Designing an antibody against the RelE toxin

The site on the bacterial addiction module toxin RelE poses a mixed chemical problem. A strand with exposed backbone groups lies beside helices in which hydrophobic side chains mingle with charged ones. A binder has to cover the greasy parts while giving partners to the polar groups it shields from water.

Target sequence: MSYRIELTENFKKEAKRLIKKYASLRTEILELGKELAENPTTGIPLGNDVYKIRLGVASKNKGKAGGARVITFVKIIDETVYLLSIYSKGEIDSLTDNEIIDLIRDYL

Starting antibody Fv: VH: QVQLVESGGGLIQPGGSLRLSCAVSGFTFVFNPMTWVRQAPGKGLEWVSVIKASGRTYYADSVVGRFTISRDNSKNTLYLQMNSLRAEDTAVYYCASPANLLQLSDALVYWGQGTLVTVSS VL: DIQMTQSPSTLSASVGDRVTITCRASQSIDDDLAWYQQKPGKAPKLLIYDADNLQSGVPSRFSGSGSGTEFTLTISSLQPDDFATYYCQQEYDHPRHTFGQGTKVDIK

A model of the two together, with the target as the first chain:
């Protein structure tokens, strides 16, 4: 049984901005969604069923390290993965614990 | 090829109930929010309700408490249960959806042809 | 709710004319605005999303502009196929995506 995938409004806003810079990211997000439906706990656990996923971005190849990061929340009881945030590693190193708490608050 | 097909419209008396269906094919239904939009005769478009991929639901103030949106992902079908119908609910009802995950906008790309609901004595 | 007001309510134009339709929001909606075309007896058709992005398959004579509270749809050279009613819709106030009242473009 596959998990439901929901992109939050914050994720969509952030993804729209990044796609203007890195057009391949559209396809990479779609493929990530398909992967998460079958493997909802993909990524590095950050606690509270929140995960961080490194997402390769083909169009970001300018000699800079890293791709994008995606923060997910896995709500097991609803069999749903929320894609909460996406950011470029070069713009943000990581989210703080308080930022993560703010992202999940409405979905608990 | 994406297809949205509404059914279940008809003539009903005030206070009555109807259930609309929207059969969906040709895209990944389970990822998309699904929306009902209505249009009274000679009038503009009115957003009615949305159901998110997660099953979370939202309604316009004019219908909250009377209408229930639902989805059955195993049948790729969207529903609108309309109770306590009023004359002002008379409209063509459209189901609609944004494109798949590749379009991150909520703009409604796919539309059905609509089903007419007439509420009159 | 965010109110969307279109102007004019109706307009008459000839083939070849440049047509401009305005949509005003009761509060800032950033660039979260869509434009639709509707012909009698038919479902609406998406023309523009996110204020200025042309939907696939829509002729390039259509363009959108604006942000914040004021938005325009422009048809650079009106064609016979363009006589229709046009609606704006805000996508900002999730989930309540309200429409403008419509602008009818009639043949002169």
């Amino acid at each position: 049984m596959s998990y439901r995938i929901e992109l939050t409004e914050n994720f969509k806003k952030e993804a729209k901005r990044l796609i203007k810079k890195y057009a391949s990211l559209r396809t990479e997000i779609l493929e990530l969604g398909k992967e998460l439906a079958e493997n909802p706990t993909t990524g590095i656990p950050l606690g509270n069923d929140v995960y961080k996923i490194r997402l390769g971005v083909a169009s970001k190849n300018k000699g800079k390290a890293g791709g994008a990061r995606v923060i997910t929340f896995v709500k097991i009881i609803d069999e749903t993965v929320y894609l909460l945030s996406i950011y470029s590693k070069g713009e943000i190193d990581s989210l703080t614990d308080n930022e993560i708490i703010d992202l999940i608050r409405d979905y608990l | 090829q994406v297809q949205l097909v509404e059914s279940g419209g008809g003539l009903i008396q005030p206070g009555g109930s109807l259930r609309l269906s929207c059969a969906v094919s040709g895209f990944t239904f389970v990822f998309n929010p699904m929306t009902w939009v209505r249009q009274a005769p000679g009038k503009g478009l009115e957003w009615v309700s949305v159901i998110k991929a997660s099953g979370r639901t939202y309604y316009a103030d004019s219908v909250v408490g009377r209408f229930t949106i639902s989805r059955d992902n195993s049948k790729n079908t969207l529903y609108l249960q309309m109770n306590s119908l009023r004359a002002e609910d008379t409209a063509v009802y459209y189901c609609a959806s944004p494109a798949n995950l590749l379009q991150l906008s909520d703009a409604l790309v796919y539309w059905g042809q609509g089903t007419l609901v007439t509420v009159s004595s | 709710d965010i109110q969307m007001t279109q102007s004019p309510s109706t307009l008459s134009a000839s083939v070849g004319d440049r047509v401009t339709i305005t949509c005003r929001a009761s509060q800032s909606i950033d660039d979260d605005l869509a434009w639709y075309q509707q012909k009698p007896g038919k479902a609406p058709k998406l023309l523009i999303y996110d204020a200025d992005n042309l939907q696939s398959g829509v002729p390039s004579r259509f363009s959108g502009s604006g942000s914040g509270t004021e938005f325009t749809l422009t048809i650079s050279s009106l064609q016979p196929d363009d006589f229709a009613t046009y609606y704006c819709q805000q996508e900002y106030d999730h989930p309540r995506h309200t429409f403008g009242q419509g602008t009818k473009v009639d043949i002169k």

All structures and binding effects described here are predicted by computation, and none has been measured in a laboratory. Antibody residues carry H: for the heavy chain or L: for the light chain and are numbered sequentially along each chain, rather than by an antibody scheme. Residues without a prefix belong to the target. Each candidate is made from the best design so far, called the template, and compared with it.

1. Might the H:S54G variant be expected to bind the target more poorly? No; it should bind better. In CDR-H2, H:Ser54 hydrogen-bonds to Glu6 through both side chain and backbone, and rests against Glu6 and Tyr82. Glycine keeps only the backbone bond. Its neighbor H:Ala53 now packs against Glu6, while H:Leu104 in CDR-H3 loses touch with Ile19. A plausible inference is that a small, flexible residue lets the loop settle against the target strand, outweighing the lost contacts. This candidate becomes the template.

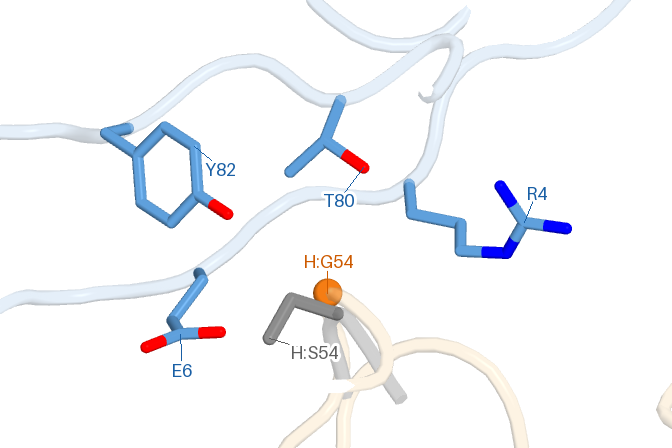
H:S54G is shown near Arg4, Glu6, Thr80 and Tyr82, with the old side chain in gray, the new residue in orange and the target's residues in blue. Each close-up shows one of several predicted models, with close polar atoms joined by dashes; the text counts only contacts that most of the models share.

2. Up, down or flat: where does predicted binding go with H:K52H + L:H94N? Down. H:Lys52 in CDR-H2 lies against Glu6 and forms a salt bridge with Glu9. The shorter, mostly neutral histidine loses the bridge and only grazes Glu6, and H:Ala53 also loses its packing there. In CDR-L3, L:Asn94 preserves the hydrogen bond and packing that L:His94 makes with Glu9. The contacts point toward the missing lysine, although neither mutation is tested alone. The template stays.

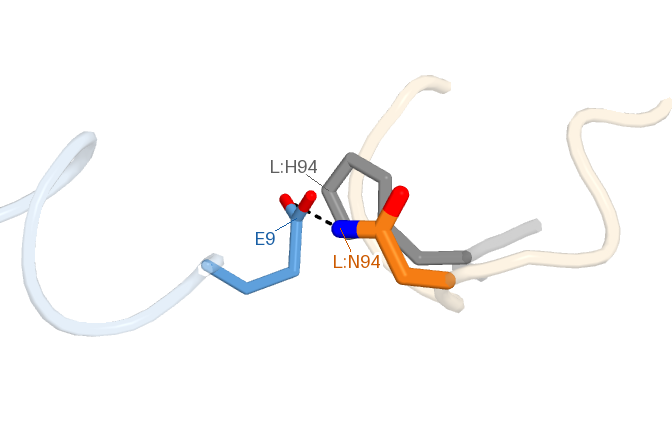
L:H94N is shown beside the target's Glu9.

3. Does H:K52Y + H:D106Y show enhanced predicted affinity over the template? No, it is greatly diminished. The template has salt bridges from H:Lys52 to Glu9 and from H:Asp106, in CDR-H3, to Lys12. The variant cannot be placed reliably on the target, so its contacts are unknown. Replacing both charges with bulky neutral rings probably removes pairings that help position the antibody. Neither mutation is kept.

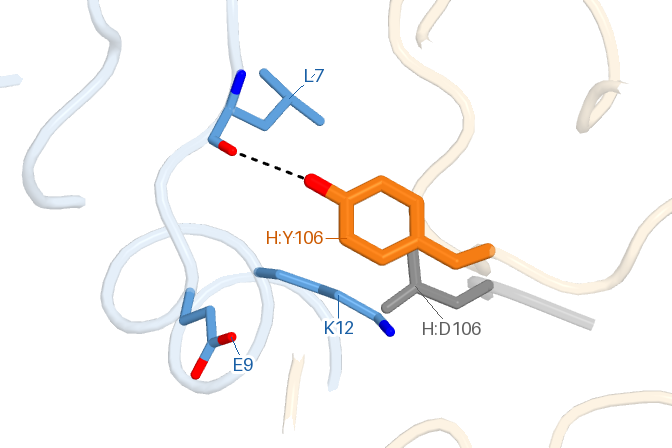
H:D106Y is shown with the target's Leu7, Glu9 and Lys12.

4. Does computed binding rise after H:A53P + H:L102E? Yes, it rises. H:Ala53 touches only Glu6, whereas proline packs against Ile5 as well and makes a backbone hydrogen bond to Arg4. In CDR-H1, H:Val30 gains a backbone-to-backbone bond with Ile5, and H:Phe31 reaches Gly33. In CDR-H3, H:Glu102 retains leucine's backbone bond to Arg26 and its contact with Leu30, but not its packing against Arg26. Proline's rigid ring may hold CDR-H2 in a shape that suits the strand, though the credit cannot be divided. Both mutations enter the template.

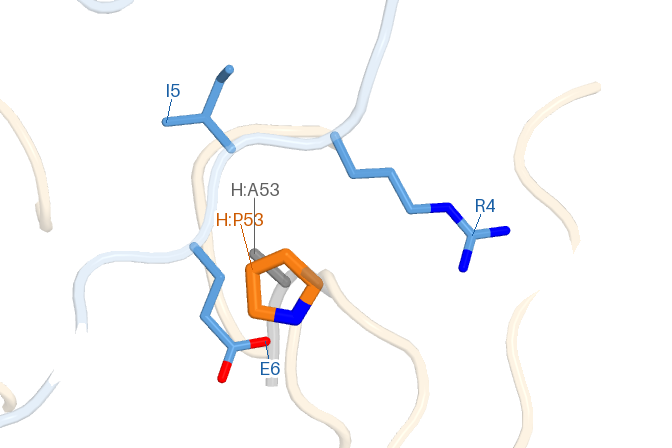
H:A53P is shown alongside the target's Arg4, Ile5 and Glu6.

5. Might H:F31Y + H:G54L be expected to bind more poorly? Yes, much poorer binding is expected. H:Phe31 lies against Ile5, Gly33, Lys34 and Ala37, and H:Gly54 bonds to Glu6 through its backbone. No dependable bound structure emerges for the variant. Leucine may crowd the strand, or tyrosine's hydroxyl may fit badly against the helix, but both ideas are conjecture. The template is unchanged.

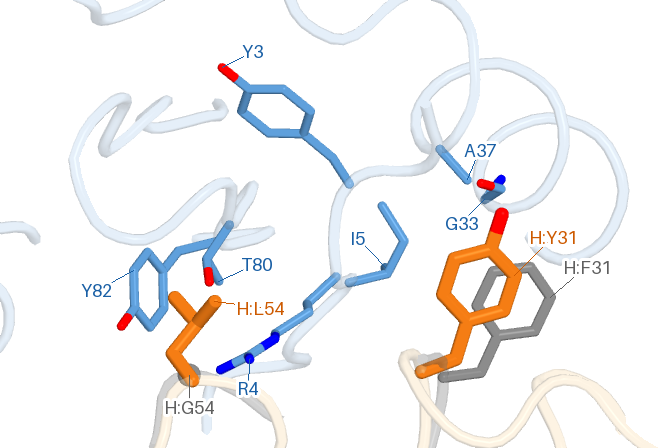
H:F31Y + H:G54L is laid onto the template's pose, near Arg4, Ile5, Gly33, Ala37 and Tyr82.

6. Is modelled binding up, down or flat with H:G54D + H:L104R? Down, by a large margin. In the template, H:Leu104 sits against Ala15 and Lys16 and makes a backbone hydrogen bond to Lys16. The mutations put charges both there and at the glycine beside Glu6. Stripping water from unpaired charges is costly, which could explain the loss, but the variant's placement is too uncertain to check. Both are discarded.

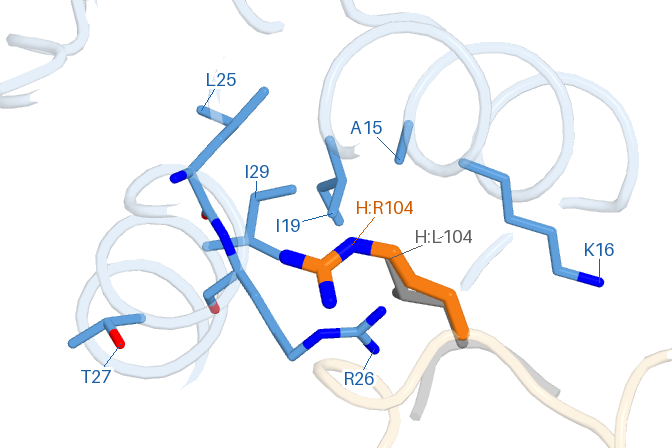
H:L104R is laid onto the template's pose, among Ala15, Lys16, Ile19, Arg26 and Ile29.

7. Is affinity predicted to be enhanced by H:R56F + H:D106N? No, diminished. H:Arg56 in CDR-H2 hydrogen-bonds to the backbone of the target's own Asp106; phenylalanine cannot, and leans on Tyr107 instead. H:Asn106 trades the Lys12 salt bridge for hydrogen bonds to Glu9 and Lys12, removing a negative charge close to Glu9. Elsewhere, H:Lys52 gains packing and a salt bridge with Glu6, while H:Leu104 stops packing against Lys16. The new interactions apparently fail to repay the lost ones, and the template stands.

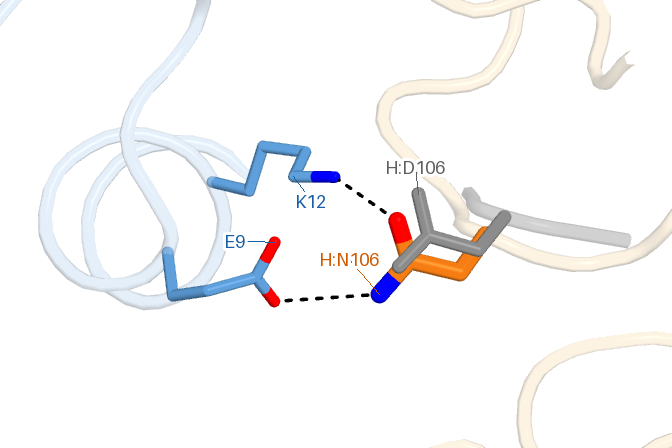
H:D106N is shown with the target's Glu9 and Lys12.

8. Does predicted binding rise after H:F31A? No, it stays about flat. Phenylalanine's ring covers Ile5, Gly33, Lys34 and Ala37, whereas alanine merely brushes Ile5. H:Leu104 also loses contact with Ala15. The ring therefore seems to bring little net benefit, a reminder that touching the target and contributing to binding are different things. The template retains H:Phe31.

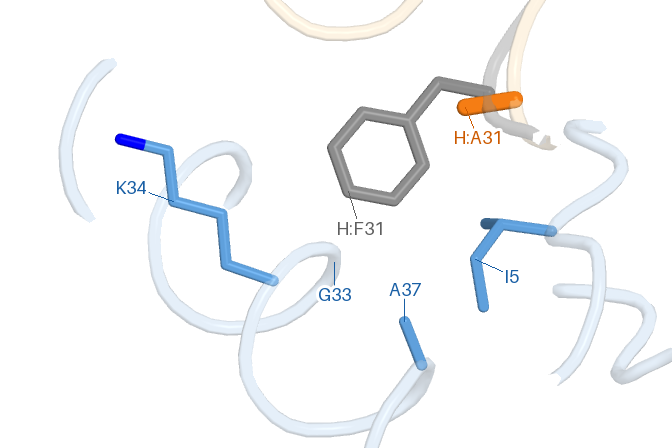
H:F31A is shown with the target's Ile5, Gly33, Lys34 and Ala37.

9. Should H:P53M + H:E102Q be expected to weaken binding? Yes, far weaker binding is expected. Methionine keeps proline's contacts along the strand and adds packing against Arg4 and a backbone bond to Glu6. Glutamine keeps the backbone bond to Arg26 but leaves Leu30. These contacts do not explain so large a drop. Losing proline's rigidity or glutamate's charge may matter, and both residues stay in the template.

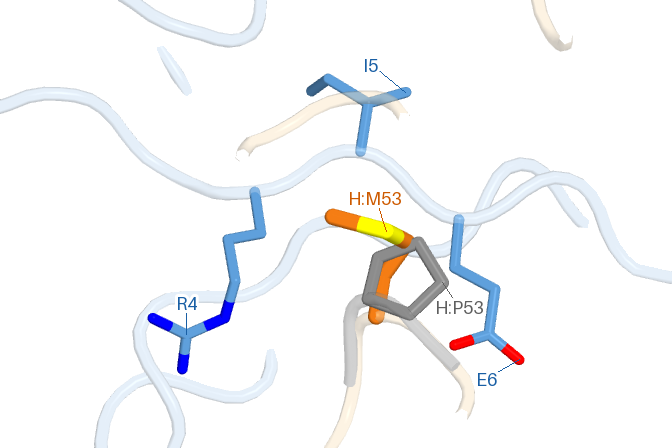
H:P53M is shown beside the target's Arg4, Ile5 and Glu6.

10. Up, down or flat: how does H:F31A + H:Q103R affect computed binding? Down. H:Ala31 again gives up the ring's packing, and H:Leu104 again loses Ala15. In CDR-H3, H:Arg103 makes the same backbone bond to Arg26 as glutamine does. Because H:F31A alone is roughly neutral, arginine is the likely cause. The contacts show no reason, though a positive charge near Arg26 could be unfavorable. The candidate is set aside.

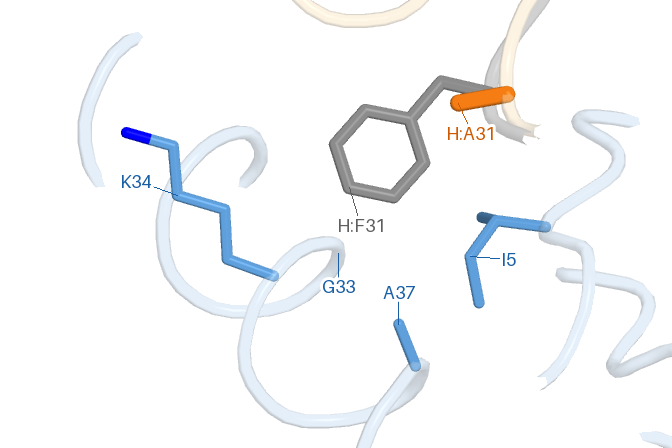
This candidate's H:F31A mutation is shown near Ile5, Gly33, Lys34 and Ala37.

11. Does H:D106W show enhanced modelled affinity over the template? No, diminished. Tryptophan lies against Lys12 but cannot form aspartate's salt bridge. H:Lys52 gains packing with Glu6, yet H:Leu104 loses its hold on Ala15 and Lys16, backbone bond included. This single mutation suggests that aspartate suits the position despite nearby Glu9, and that a large ring disturbs the neighboring part of the loop. Aspartate stays.

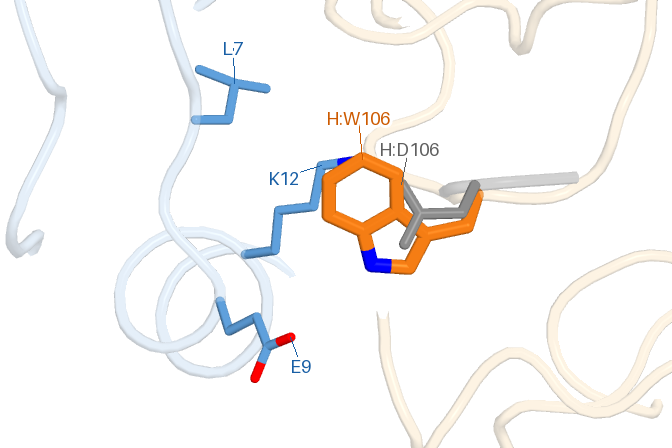
H:D106W is shown with the target's Leu7, Glu9 and Lys12.

12. Is binding predicted to rise after H:F31L + H:L104Y? No, it falls. Tyrosine keeps leucine's contacts with Ala15 and Lys16 and extends to Leu7, Lys12, Ile19 and Ile29. Meanwhile H:Leu31 retains only Ile5 among phenylalanine's partners, and H:Val30 loses its backbone bond with Ile5. That lost bond, or the cost of placing a hydroxyl among hydrophobic residues, may outweigh the broader packing. Neither mutation is carried forward.

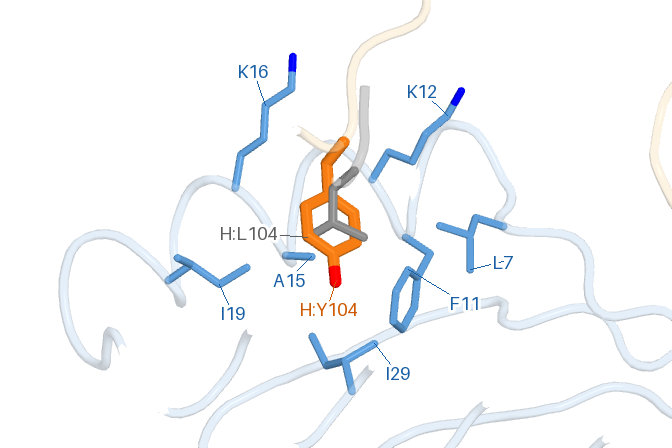
H:L104Y is shown among the target's Leu7, Lys12, Ala15, Lys16, Ile19 and Ile29.

13. Might H:V30I + H:G54Y be expected to bind more poorly? Yes, it should bind much more poorly. H:Ile30 still touches Arg4 and adds Ser2, but lacks valine's backbone bond with Ile5. H:Tyr54 gives up the backbone bond to Glu6 for packing against Glu6 and Asp78 and a hydrogen bond to Asp78. H:Arg56 also loses its bond to the target's Asp106, and H:Leu104 its packing against Lys16. The added bulk plausibly pushes the loops out of alignment with the strand. The template holds.

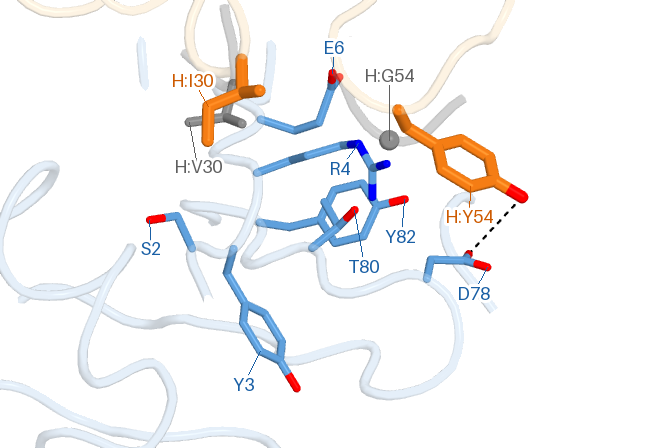
H:V30I + H:G54Y is shown with the target's Ser2, Arg4, Glu6, Asp78 and Tyr82.

14. Does H:G54F + H:L104F send predicted binding up or down, or leave it flat? Sharply down. Aromatic rings replace the glycine bonded to Glu6 and the leucine resting on Ala15 and Lys16, and no trustworthy binding arrangement results. Crowding at H:54 would fit the earlier candidates that replace this glycine, although each of them also carries another mutation. Both changes are dropped.

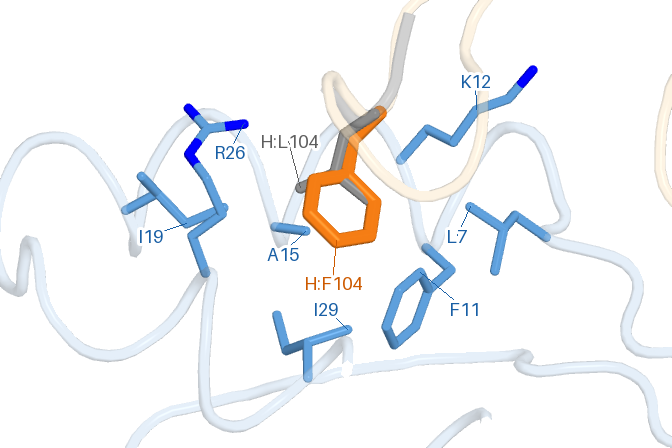
H:L104F is laid onto the template's pose, near Leu7, Phe11, Ala15, Ile19 and Ile29.

15. Does H:F31A + H:N100Q show enhanced computed affinity? Yes, enhanced. In CDR-H3, H:Asn100 scarcely reaches Leu7 and Lys12, while glutamine, one methylene longer, packs against both. H:Ala31 makes only a glancing contact with Ile5, and H:Leu101 picks up Gly33, which the phenylalanine ring no longer covers. Since H:F31A alone changes little, glutamine's reach probably supplies the gain, though it may depend on the smaller residue at H:31. The pair joins the template.

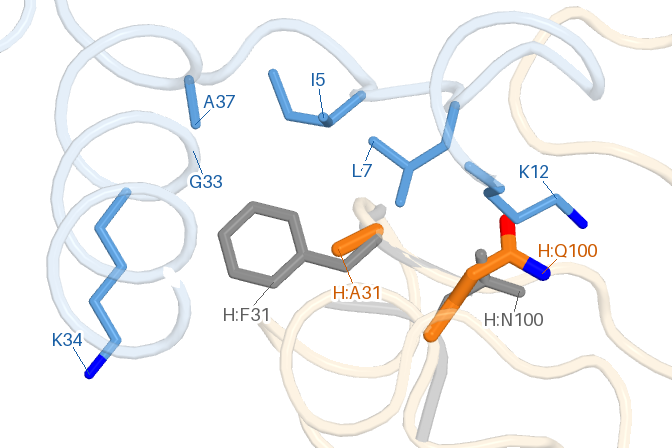
H:F31A + H:N100Q is shown with the target's Ile5, Leu7, Lys12, Gly33, Lys34 and Ala37.

16. Does modelled binding rise after H:D106E + L:D50P? No, it falls steeply. H:Glu106 keeps the salt bridge to Lys12 and remains close to Glu9, but proline in CDR-L2 removes the bridge from L:Asp50 to Lys16 and finds no lasting contact. The antibody shifts on the target. H:Glu102 gains a salt bridge with Arg26 and H:Gln103 a bond to the Ile5 backbone, while H:Lys52 approaches the like-charged Lys12. H:Val30 loses its bond with Ile5, H:Pro53 its packing there, and H:Leu101 its contact with Leu7. Losing the light-chain bridge may start the shift, but the longer acid could contribute too. The template is kept.

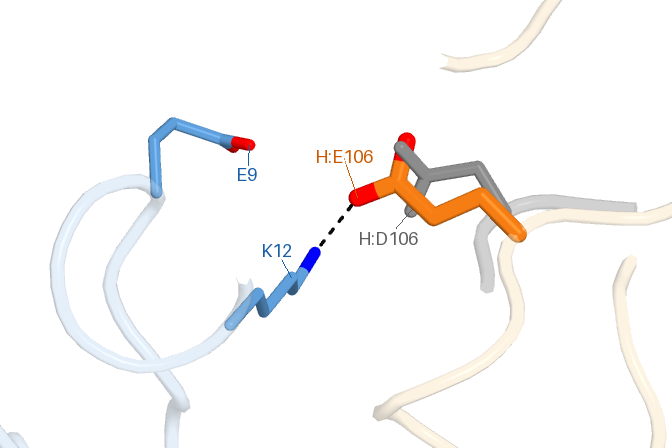
H:D106E is shown beside the target's Glu9 and Lys12.

The best design overall is candidate 15, which carries H:F31A + H:A53P + H:S54G + H:N100Q + H:L102E. It is predicted to bind far better than the starting antibody, and its interface is modelled with confidence.

Final sequence: VH: QVQLVESGGGLIQPGGSLRLSCAVSGFTFVANPMTWVRQAPGKGLEWVSVIKPGGRTYYADSVVGRFTISRDNSKNTLYLQMNSLRAEDTAVYYCASPAQLEQLSDALVYWGQGTLVTVSS VL: DIQMTQSPSTLSASVGDRVTITCRASQSIDDDLAWYQQKPGKAPKLLIYDADNLQSGVPSRFSGSGSGTEFTLTISSLQPDDFATYYCQQEYDHPRHTFGQGTKVDIK

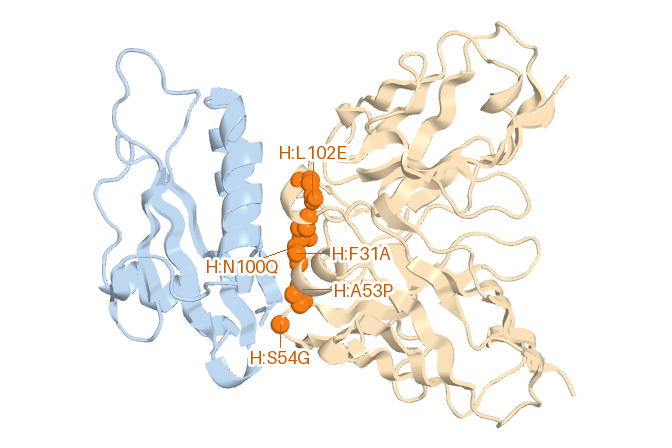
The whole final complex is shown with the target in pale blue, the antibody in pale orange and the side chains that differ from the start as orange spheres.

Along the target strand from Arg4 to Glu6, the predictions favor a close backbone fit, with hydrogen bonds from H:Val30, H:Pro53 and H:Gly54. Glycine at H:54 has direct support from a single mutation, while the case for a rigid proline at H:53 and a compact valine at H:30 rests on paired changes. H:31 needs no large ring.

Over Leu7 and the helices, they favor medium-sized side chains in CDR-H3: a glutamine at H:100 long enough to reach Leu7 and Lys12, leucine at H:101 against Leu7, Leu30 and Gly33, and leucine at H:104 against Ala15 and Lys16. Glutamate at H:102 rests on Leu30 and bonds to Arg26 through its backbone.

Among the polar contacts, the predictions favor keeping aspartate at H:106 for Lys12 and at L:50 for Lys16, a hydrogen-bonding side chain at L:94 for Glu9, and the basic residues at H:52 and H:56. They argue against bulk at H:54, aromatic rings at H:104 or H:106, and arginine at H:103 or H:104, although most of these warnings come from paired mutations. In these models, extra packing is a poor trade when it costs a backbone hydrogen bond or a salt bridge.